Minibinder variants against an HTH hxlR-type domain-containing protein

The target was a bacterial HTH hxlR-type domain-containing protein: MTKKRQAQYSCAMEASISVIGGKWKLPILVRLATGPKRYGELHRSVVGITEKMLTQQLRELEEDQIIQRKIYPVVPPKVEYSFTETGEKLTEVFKALELWGNEIFKPVEA

The starting minibinder, 85 residues long: MKERERRRRALDGLVAYALIDLVGEEPEPGESPDERVRARVHRLAREVFRDDPEFAEALGRELDEASPEEFAEMLRNGRRIAEEQ

Predicted structure:
Amino acid sequence: MTKKRQAQYSCAMEASISVIGGKWKLPILVRLATGPKRYGELHRSVVGITEKMLTQQLRELEEDQIIQRKIYPVVPPKVEYSFTETGEKLTEVFKALELWGNEIFKPVEA
Amino acid sequence: MKERERRRRALDGLVAYALIDLVGEEPEPGESPDERVRARVHRLAREVFRDDPEFAEALGRELDEASPEEFAEMLRNGRRIAEEQ
Repeated sequence: MTKKRQAQYSCAMEASISVIGGKWKLPILVRLATGPKRYGELHRSVVGITEKMLTQQLRELEEDQIIQRKIYPVVPPKVEYSFTETGEKLTEVFKALELWGNEIFKPVEA
Repeated sequence: MKERERRRRALDGLVAYALIDLVGEEPEPGESPDERVRARVHRLAREVFRDDPEFAEALGRELDEASPEEFAEMLRNGRRIAEEQ
């Protein structure tokens, strides 16, 4: 344990970081913020992710109930990944991050 | 379109999904790769078509009755579908 204690974080903050943290989960979740995506769409849009890593990340997010895998019983079956109700609340987090980033990199106003 | 063509299209799609599910999963020693896919497709058929159990059962029967050549074709189609979607 480092000298700077992790106990400064609330249980909720530490839990949030454990669920959405890491190299790949936020990029995946950002793509889902614009609507449901198929596996291939995610693989193509998250640059550099391998199939093995994408499948593992999606499995973890699904287990944590942040995303859901919907299989529509049409022929052939359609499979989409989307936010759960709980995951949809991350939209406000992404908006806050965007606002913060815009303040740092604010474009010149016309 | 006839019922057999409909079942085959469903199976091709379920195979695609099974292949995605199995990425990164280690087989048990001596476990056939084809048997792993078949078992997963059986489970997926029941899950996806739970509100149409007669159709799900028909899919399972057709999968079990598929010749080696027919199953190989399902694997090729499933891989293509997985990559395209």

All the structures here came from computer modelling, and the effects on binding were predicted from those structures rather than measured.

1. I20F put an aromatic ring on the binder's first helix, where isoleucine had rested against target Y39. This was predicted to be a poorer binder than the start, which remained the working design. The phenylalanine still lay against Y39 and found no new partner. The contacts don't explain the loss, though I suspect the ring was bulkier than the site comfortably allowed.

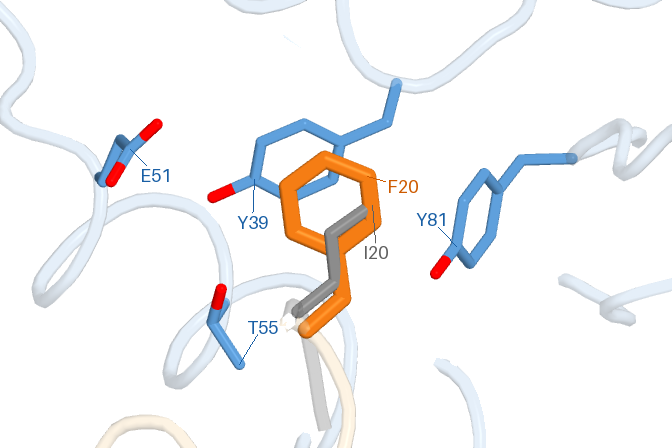
Binder mutation I20F, with the old side chain in gray, the new one in orange, and target Y39, E51, T55 and Y81 in blue. These views use one predicted model apiece and draw its polar contacts as dashes; the text counts only contacts that most of the models share.

2. A10L/F49Y/F55W enlarged three binder residues around one target loop: A10 and F55 had touched target V75, and F49 had touched P73 and P77. The variant's predicted engagement with the target faded sharply. No reliable bound arrangement emerged. Crowding around the loop was a plausible cause, but this variant couldn't say which mutation was responsible.

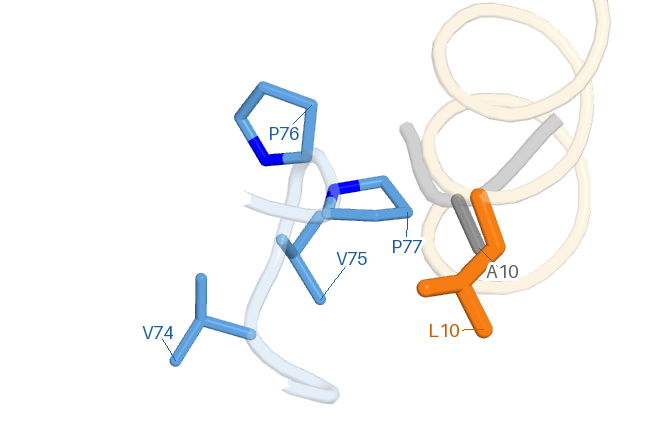
Binder mutation A10L beside target V74, V75, P76 and P77.

3. F49I replaced the binder loop phenylalanine that lay against target P73 and P77. The way I read the prediction, this was a large loss for binding. The binder could no longer be placed with confidence. Aromatic faces stack well on proline rings, and a branched aliphatic side chain probably couldn't supply the same flat surface.

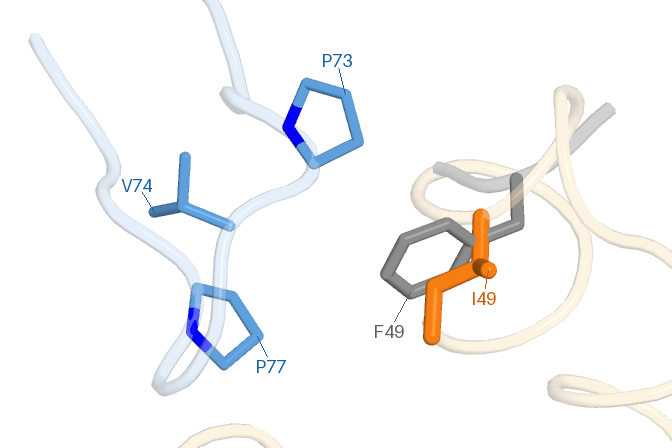
Binder mutation F49I with target P73, V74 and P77.

4. A10W swapped the binder's helix 1 alanine, which touched target V75, for tryptophan. There was reason to expect much weaker binding. The modelled complex was too uncertain to read contacts from, but my inference is that an indole couldn't fit where a methyl group had met the target loop.

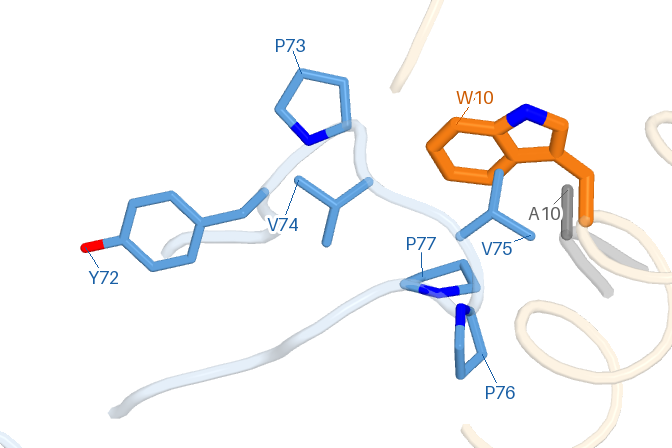
Binder mutation A10W and the target stretch from Y72 to P77.

5. R6K kept the positive charge at a binder helix 1 position that leaned on target V75. The thing to know is that it left the predicted interaction about where it was, and it was not carried forward. Lysine also reached V75, presumably because either side chain offers a run of methylenes to the valine. Elsewhere, binder E83 came close to the similarly charged target E51.

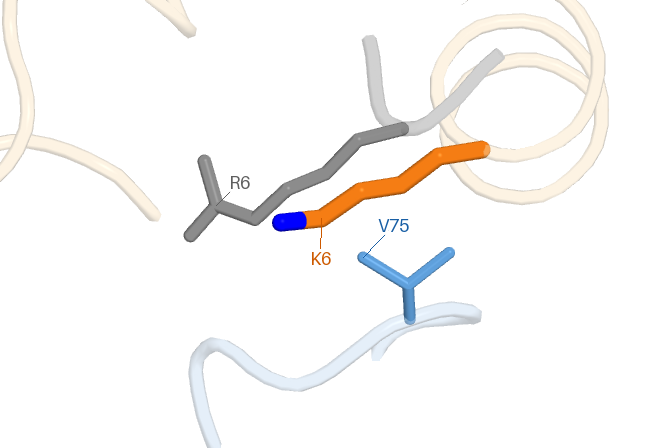
Binder mutation R6K next to target V75.

6. E84D shortened an acidic residue on binder helix 4 that only grazed target R44. The result was computed to be on par with the working design, so E84 stayed. Aspartate was just as marginal a contact, and binder E83 again sat near target E51. A conservative swap at the fringe probably had little to gain or lose.

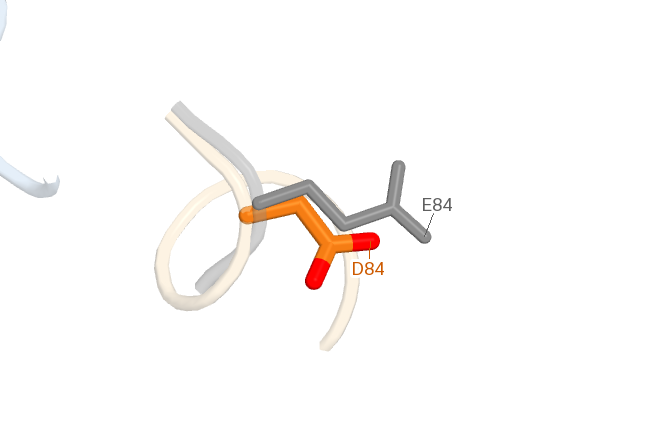
Binder mutation E84D, with no target residue near enough to be drawn.

7. A10S/D21L/Q85F changed three separate binder sites. A10 had touched target V75; D21 had a salt bridge to target R69 and a backbone hydrogen bond to R59; Q85 had rested on target R38 and bonded backbone to backbone with G40. Predicted engagement fell steeply, and no trustworthy complex came out. Leucine cannot keep the salt bridge, which may have mattered, but the three effects couldn't be separated.

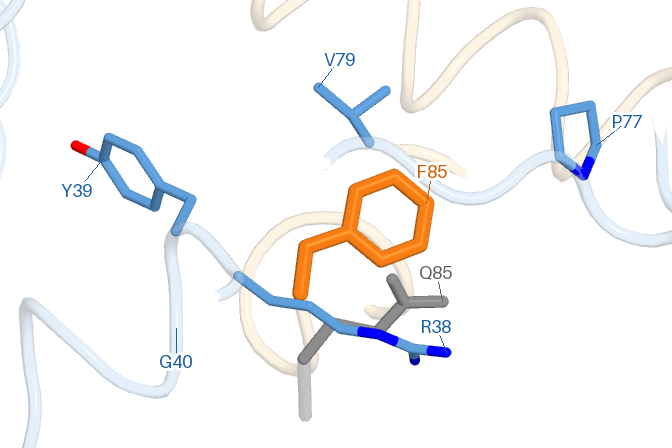
Binder mutation Q85F, shown with target R38, Y39, G40, P77 and V79.

8. L14E placed a carboxylate on binder helix 1, where leucine had covered target P77. As I saw it, this was a heavy loss for predicted binding. The modelling gave no dependable placement for the binder. Glutamate is costly to strip of water, and a proline ring offers no charge or hydrogen bond donor in return, which likely made it a poor match.

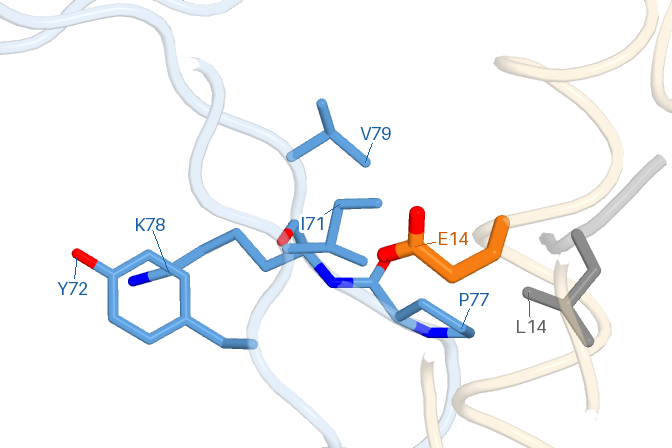
Binder mutation L14E, laid onto the earlier design's pose, with target I71, Y72, P77, K78 and V79.

9. F55M exchanged the binder helix 3 ring that touched target V75 for a flexible thioether. Binding was expected to be neither stronger nor weaker, and F55 was retained. Methionine made no consistent contact with the target, but binder R9 now lay on V75 and hydrogen-bonded to its backbone, while binder V23 lost touch with target T55. R9 may have made up for the missing ring.

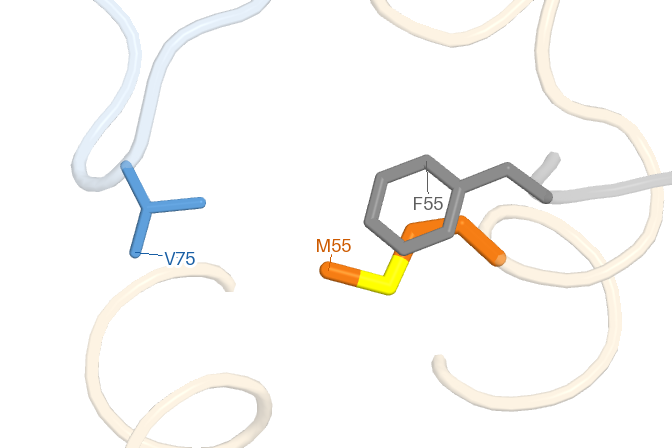
Binder mutation F55M with target V75.

10. A10I put a beta-branched side chain in place of the binder alanine facing target V75. The main point is that it greatly weakened the predicted interaction. The binder had no well-defined position on the target. Together with A10W, this suggested a gap too tight for even a medium-sized hydrophobic residue, and isoleucine's lower helix propensity may have added to the cost.

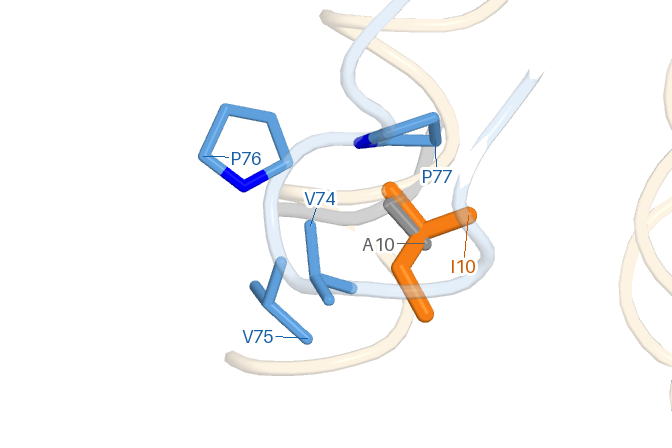
Binder mutation A10I near target V74, V75, P76 and P77.

11. G13M added a side chain where the binder's helix 1 glycine only skimmed target P76 and P77. It was predicted to make a poorer binder than the working design. Methionine did settle on both prolines. Binder Y17 also gained contact with target K78 and a hydrogen bond to the P77 backbone, and the binder's I20 backbone bonded to target T55. However, binder A10 came off target V75, so the added bulk may have propped the helix away from that part of the loop.

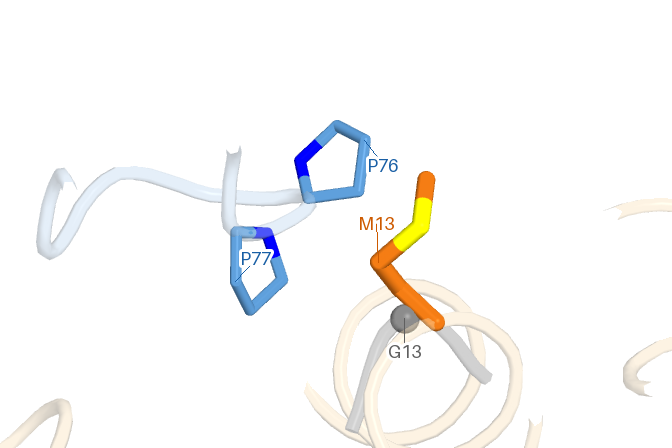
Binder mutation G13M beside target P76 and P77.

12. F49L substituted leucine for the binder ring that sat on target P73 and P77. This variant's modelled engagement with the target dropped a long way. As with isoleucine, the bound geometry was left unresolved. Two differently shaped aliphatic residues faring alike suggested that the position needed the ring's shape or reach as well as its hydrophobicity.

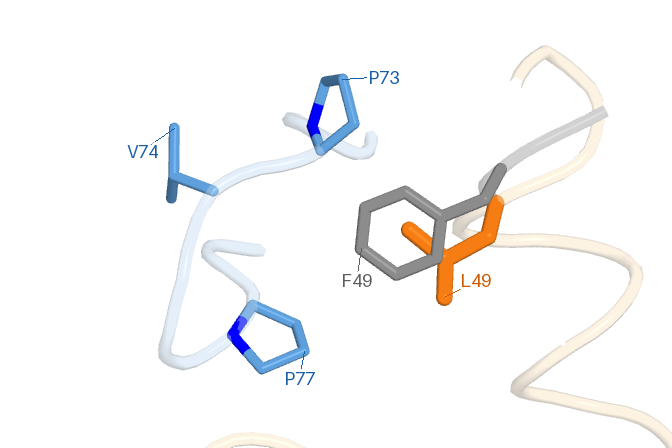
Binder mutation F49L with target P73, V74 and P77.

13. V23R introduced a long cation on binder helix 1, where valine had touched target K52 and T55. By my reading, it was a non-event for predicted binding, and it wasn't kept. Arginine lay along target E51 and T55 and formed a salt bridge with E51. The binder's I20 backbone also bonded to T55, while binder R40 approached the like-charged target R59. That repulsion, or the cost of ordering and desolvating arginine, may have cancelled the benefit.

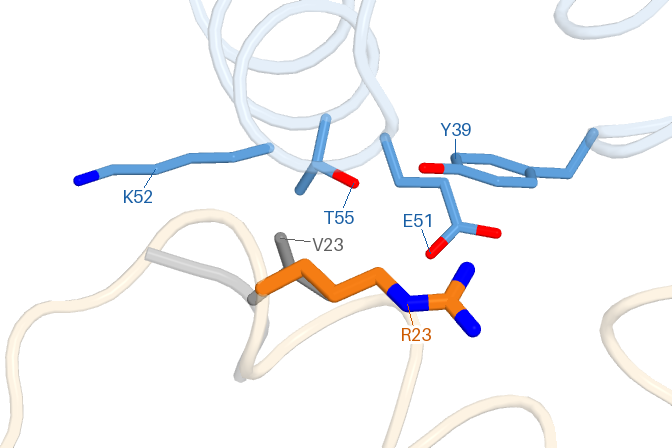
Binder mutation V23R among target Y39, E51, K52 and T55.

14. G13L put leucine at the binder glycine that lightly brushed target P76 and P77. There was reason to expect far weaker binding, and the complex couldn't be modelled with any certainty. With G13M also worse, space here seemed scarce. Unbranched methionine could perhaps bend to fit in a way that leucine couldn't.

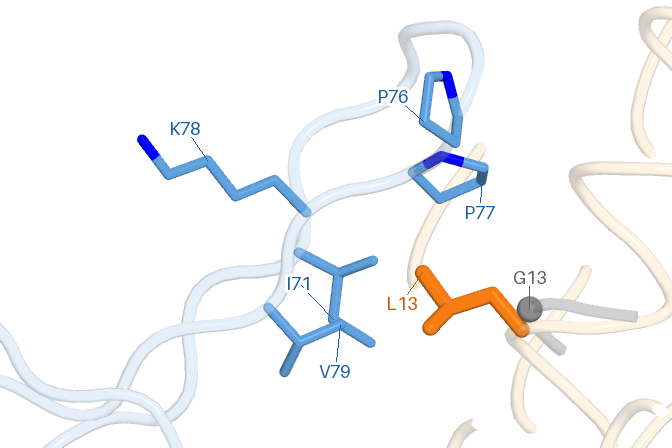
Binder mutation G13L with target I71, P76, P77, K78 and V79.

15. L14R brought a positive charge to the binder position that had covered target P77. What matters is that the computed interaction weakened severely. There was no credible complex to inspect. Since both signs of charge had fared badly, the likeliest explanation was loss of a nonpolar partner for the proline, though disturbed packing within the binder was also possible.

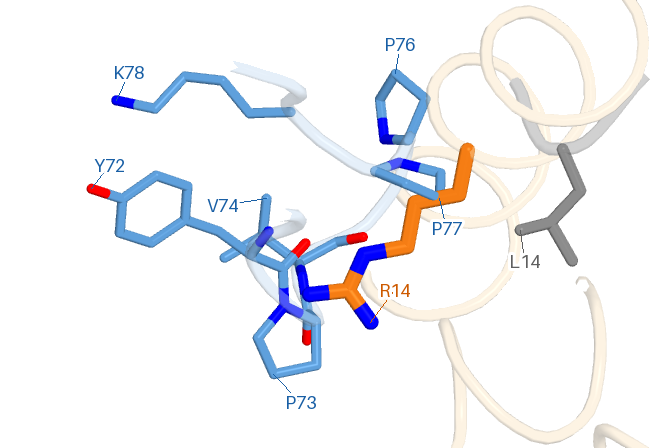
Binder mutation L14R, laid onto the earlier design's pose, with target Y72, P73, V74, P76, P77 and K78.

16. V48M lengthened the binder helix 2 residue that touched target I71, P73 and P77. This was predicted to be a better binder, and it became the working design. Methionine kept I71 and P77 and traded P73 for V79. Binder Y17 gained contact with target K78 and a hydrogen bond to the P77 backbone, and the binder's I20 backbone bonded to target T55. Those extras had also appeared with G13M, so methionine's reach across the hydrophobic strand residues seemed the better explanation.

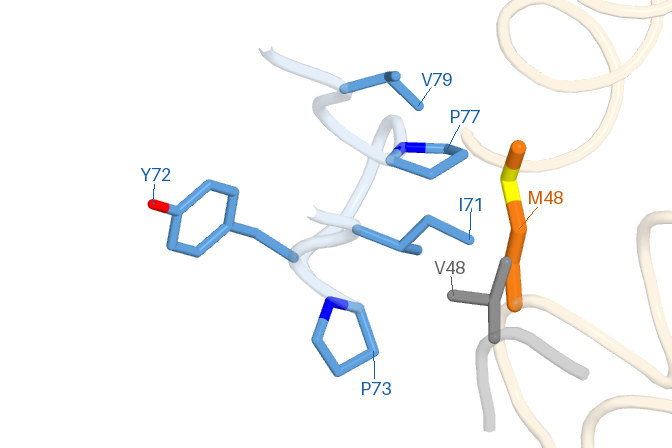
Binder mutation V48M with target I71, Y72, P73, P77 and V79.

17. G13L/Y17L/F55E was made on top of V48M. Binder G13 had skimmed target P76 and P77, and binder F55 had touched target V75. Binder Y17 had lain across target P77, K78 and V79, hydrogen-bonding to the backbones of P77 and V79. Predicted engagement faded drastically, with no convincing bound structure. G13L had been very damaging alone and might have sufficed here, though a charge beside V75 or the loss of tyrosine's bonds could have contributed.

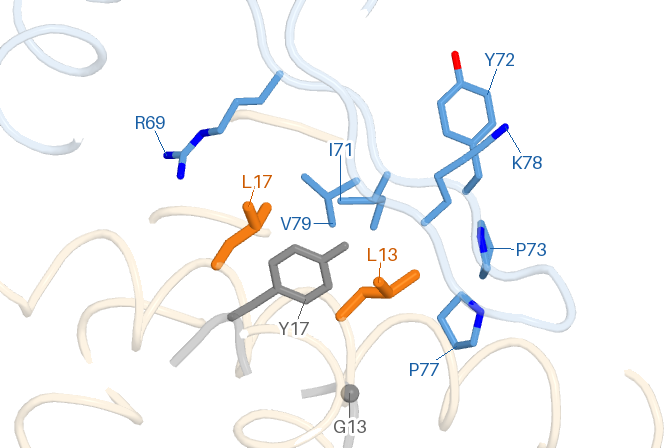
Binder mutations Y17L and G13L with target R69, I71, Y72, P73, P77, K78 and V79.

18. V23A trimmed the binder valine that, in the working design, touched target E51, K52 and T55. The way I saw it, this was a gain for predicted binding, and it joined V48M in the working design. Alanine kept only the E51 contact. The backbone of binder G24 switched its hydrogen bond from target R59 to Q56, binder Q85 bonded to the target backbone at Y39 instead of E41, and binder D21 lost its salt bridge to target R69. A small, helix-favoring residue may have let this end of helix 1 sit more comfortably.

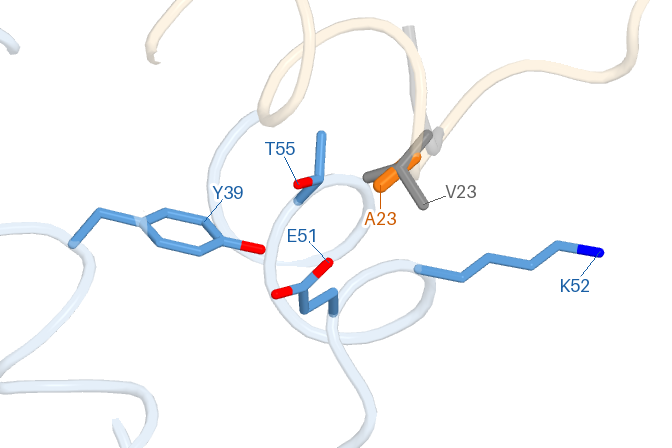
Binder mutation V23A among target Y39, E51, K52 and T55.

19. Y17I/I20V/M48V shrank two binder helix 1 residues and returned position 48 to valine. Y17 had spanned target P77, K78 and V79 with hydrogen bonds to the backbone there, I20 had touched target Y39 and bonded through its own backbone to T55, and M48 had touched target I71 and P77. There was reason to expect stronger binding, and all three were kept. I17 touched just V79, V20 preserved the isoleucine's contacts, and V48 added P73 to I71 and P77. Binder D21 recovered its salt bridge to target R69, although binder E83 neared target E51, binder E47 left target I71, and binder Q85 lost hydrogen bonds to target Y39 and R44. The smaller residues may have fitted better as a set, but none could be credited individually.

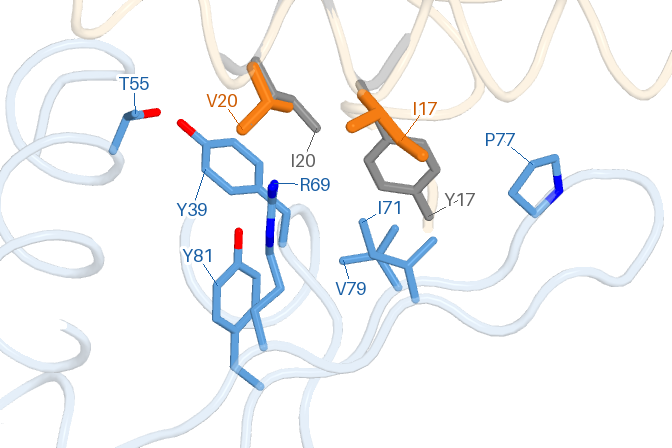
Binder mutations Y17I and I20V with target Y39, T55, R69, I71, P77, V79 and Y81.

The best design overall carried Y17I/I20V/V23A and was predicted to bind far better than the start: MKERERRRRALDGLVAIALVDLAGEEPEPGESPDERVRARVHRLAREVFRDDPEFAEALGRELDEASPEEFAEMLRNGRRIAEEQ

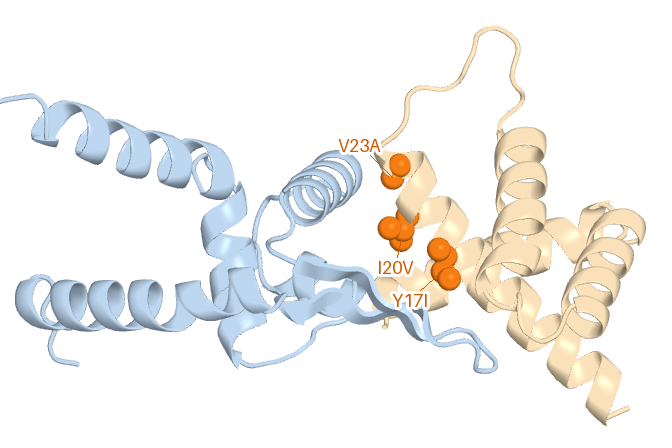
The whole final complex, with the target in pale blue, the binder in pale orange, and the side chains that differ from the start as orange spheres.

What the predictions favored most was a close, nonpolar fit around the target loop from P73 to P77. On the binder, that meant alanine at 10 and glycine at 13 to leave room, leucine at 14 to cover target P77, and phenylalanine at 49 against the prolines. Binder position 48 suited a hydrophobic residue facing target I71 and P77: methionine helped alongside Y17 and I20, while valine served in the best combination. Compact side chains were favored further along helix 1, with binder I17 on target V79, V20 on target Y39, and A23 on target E51.

Around that core, the final model paired binder D21, E25, E26 and R79 in salt bridges with target R69, R59, K52 and E51, respectively, though none was tested alone. Binder positions 6, 55 and 84 tolerated conservative swaps. The predictions argued against bulk at binder positions 10 and 13, either charge at 14, an aliphatic replacement at 49, and phenylalanine at 20.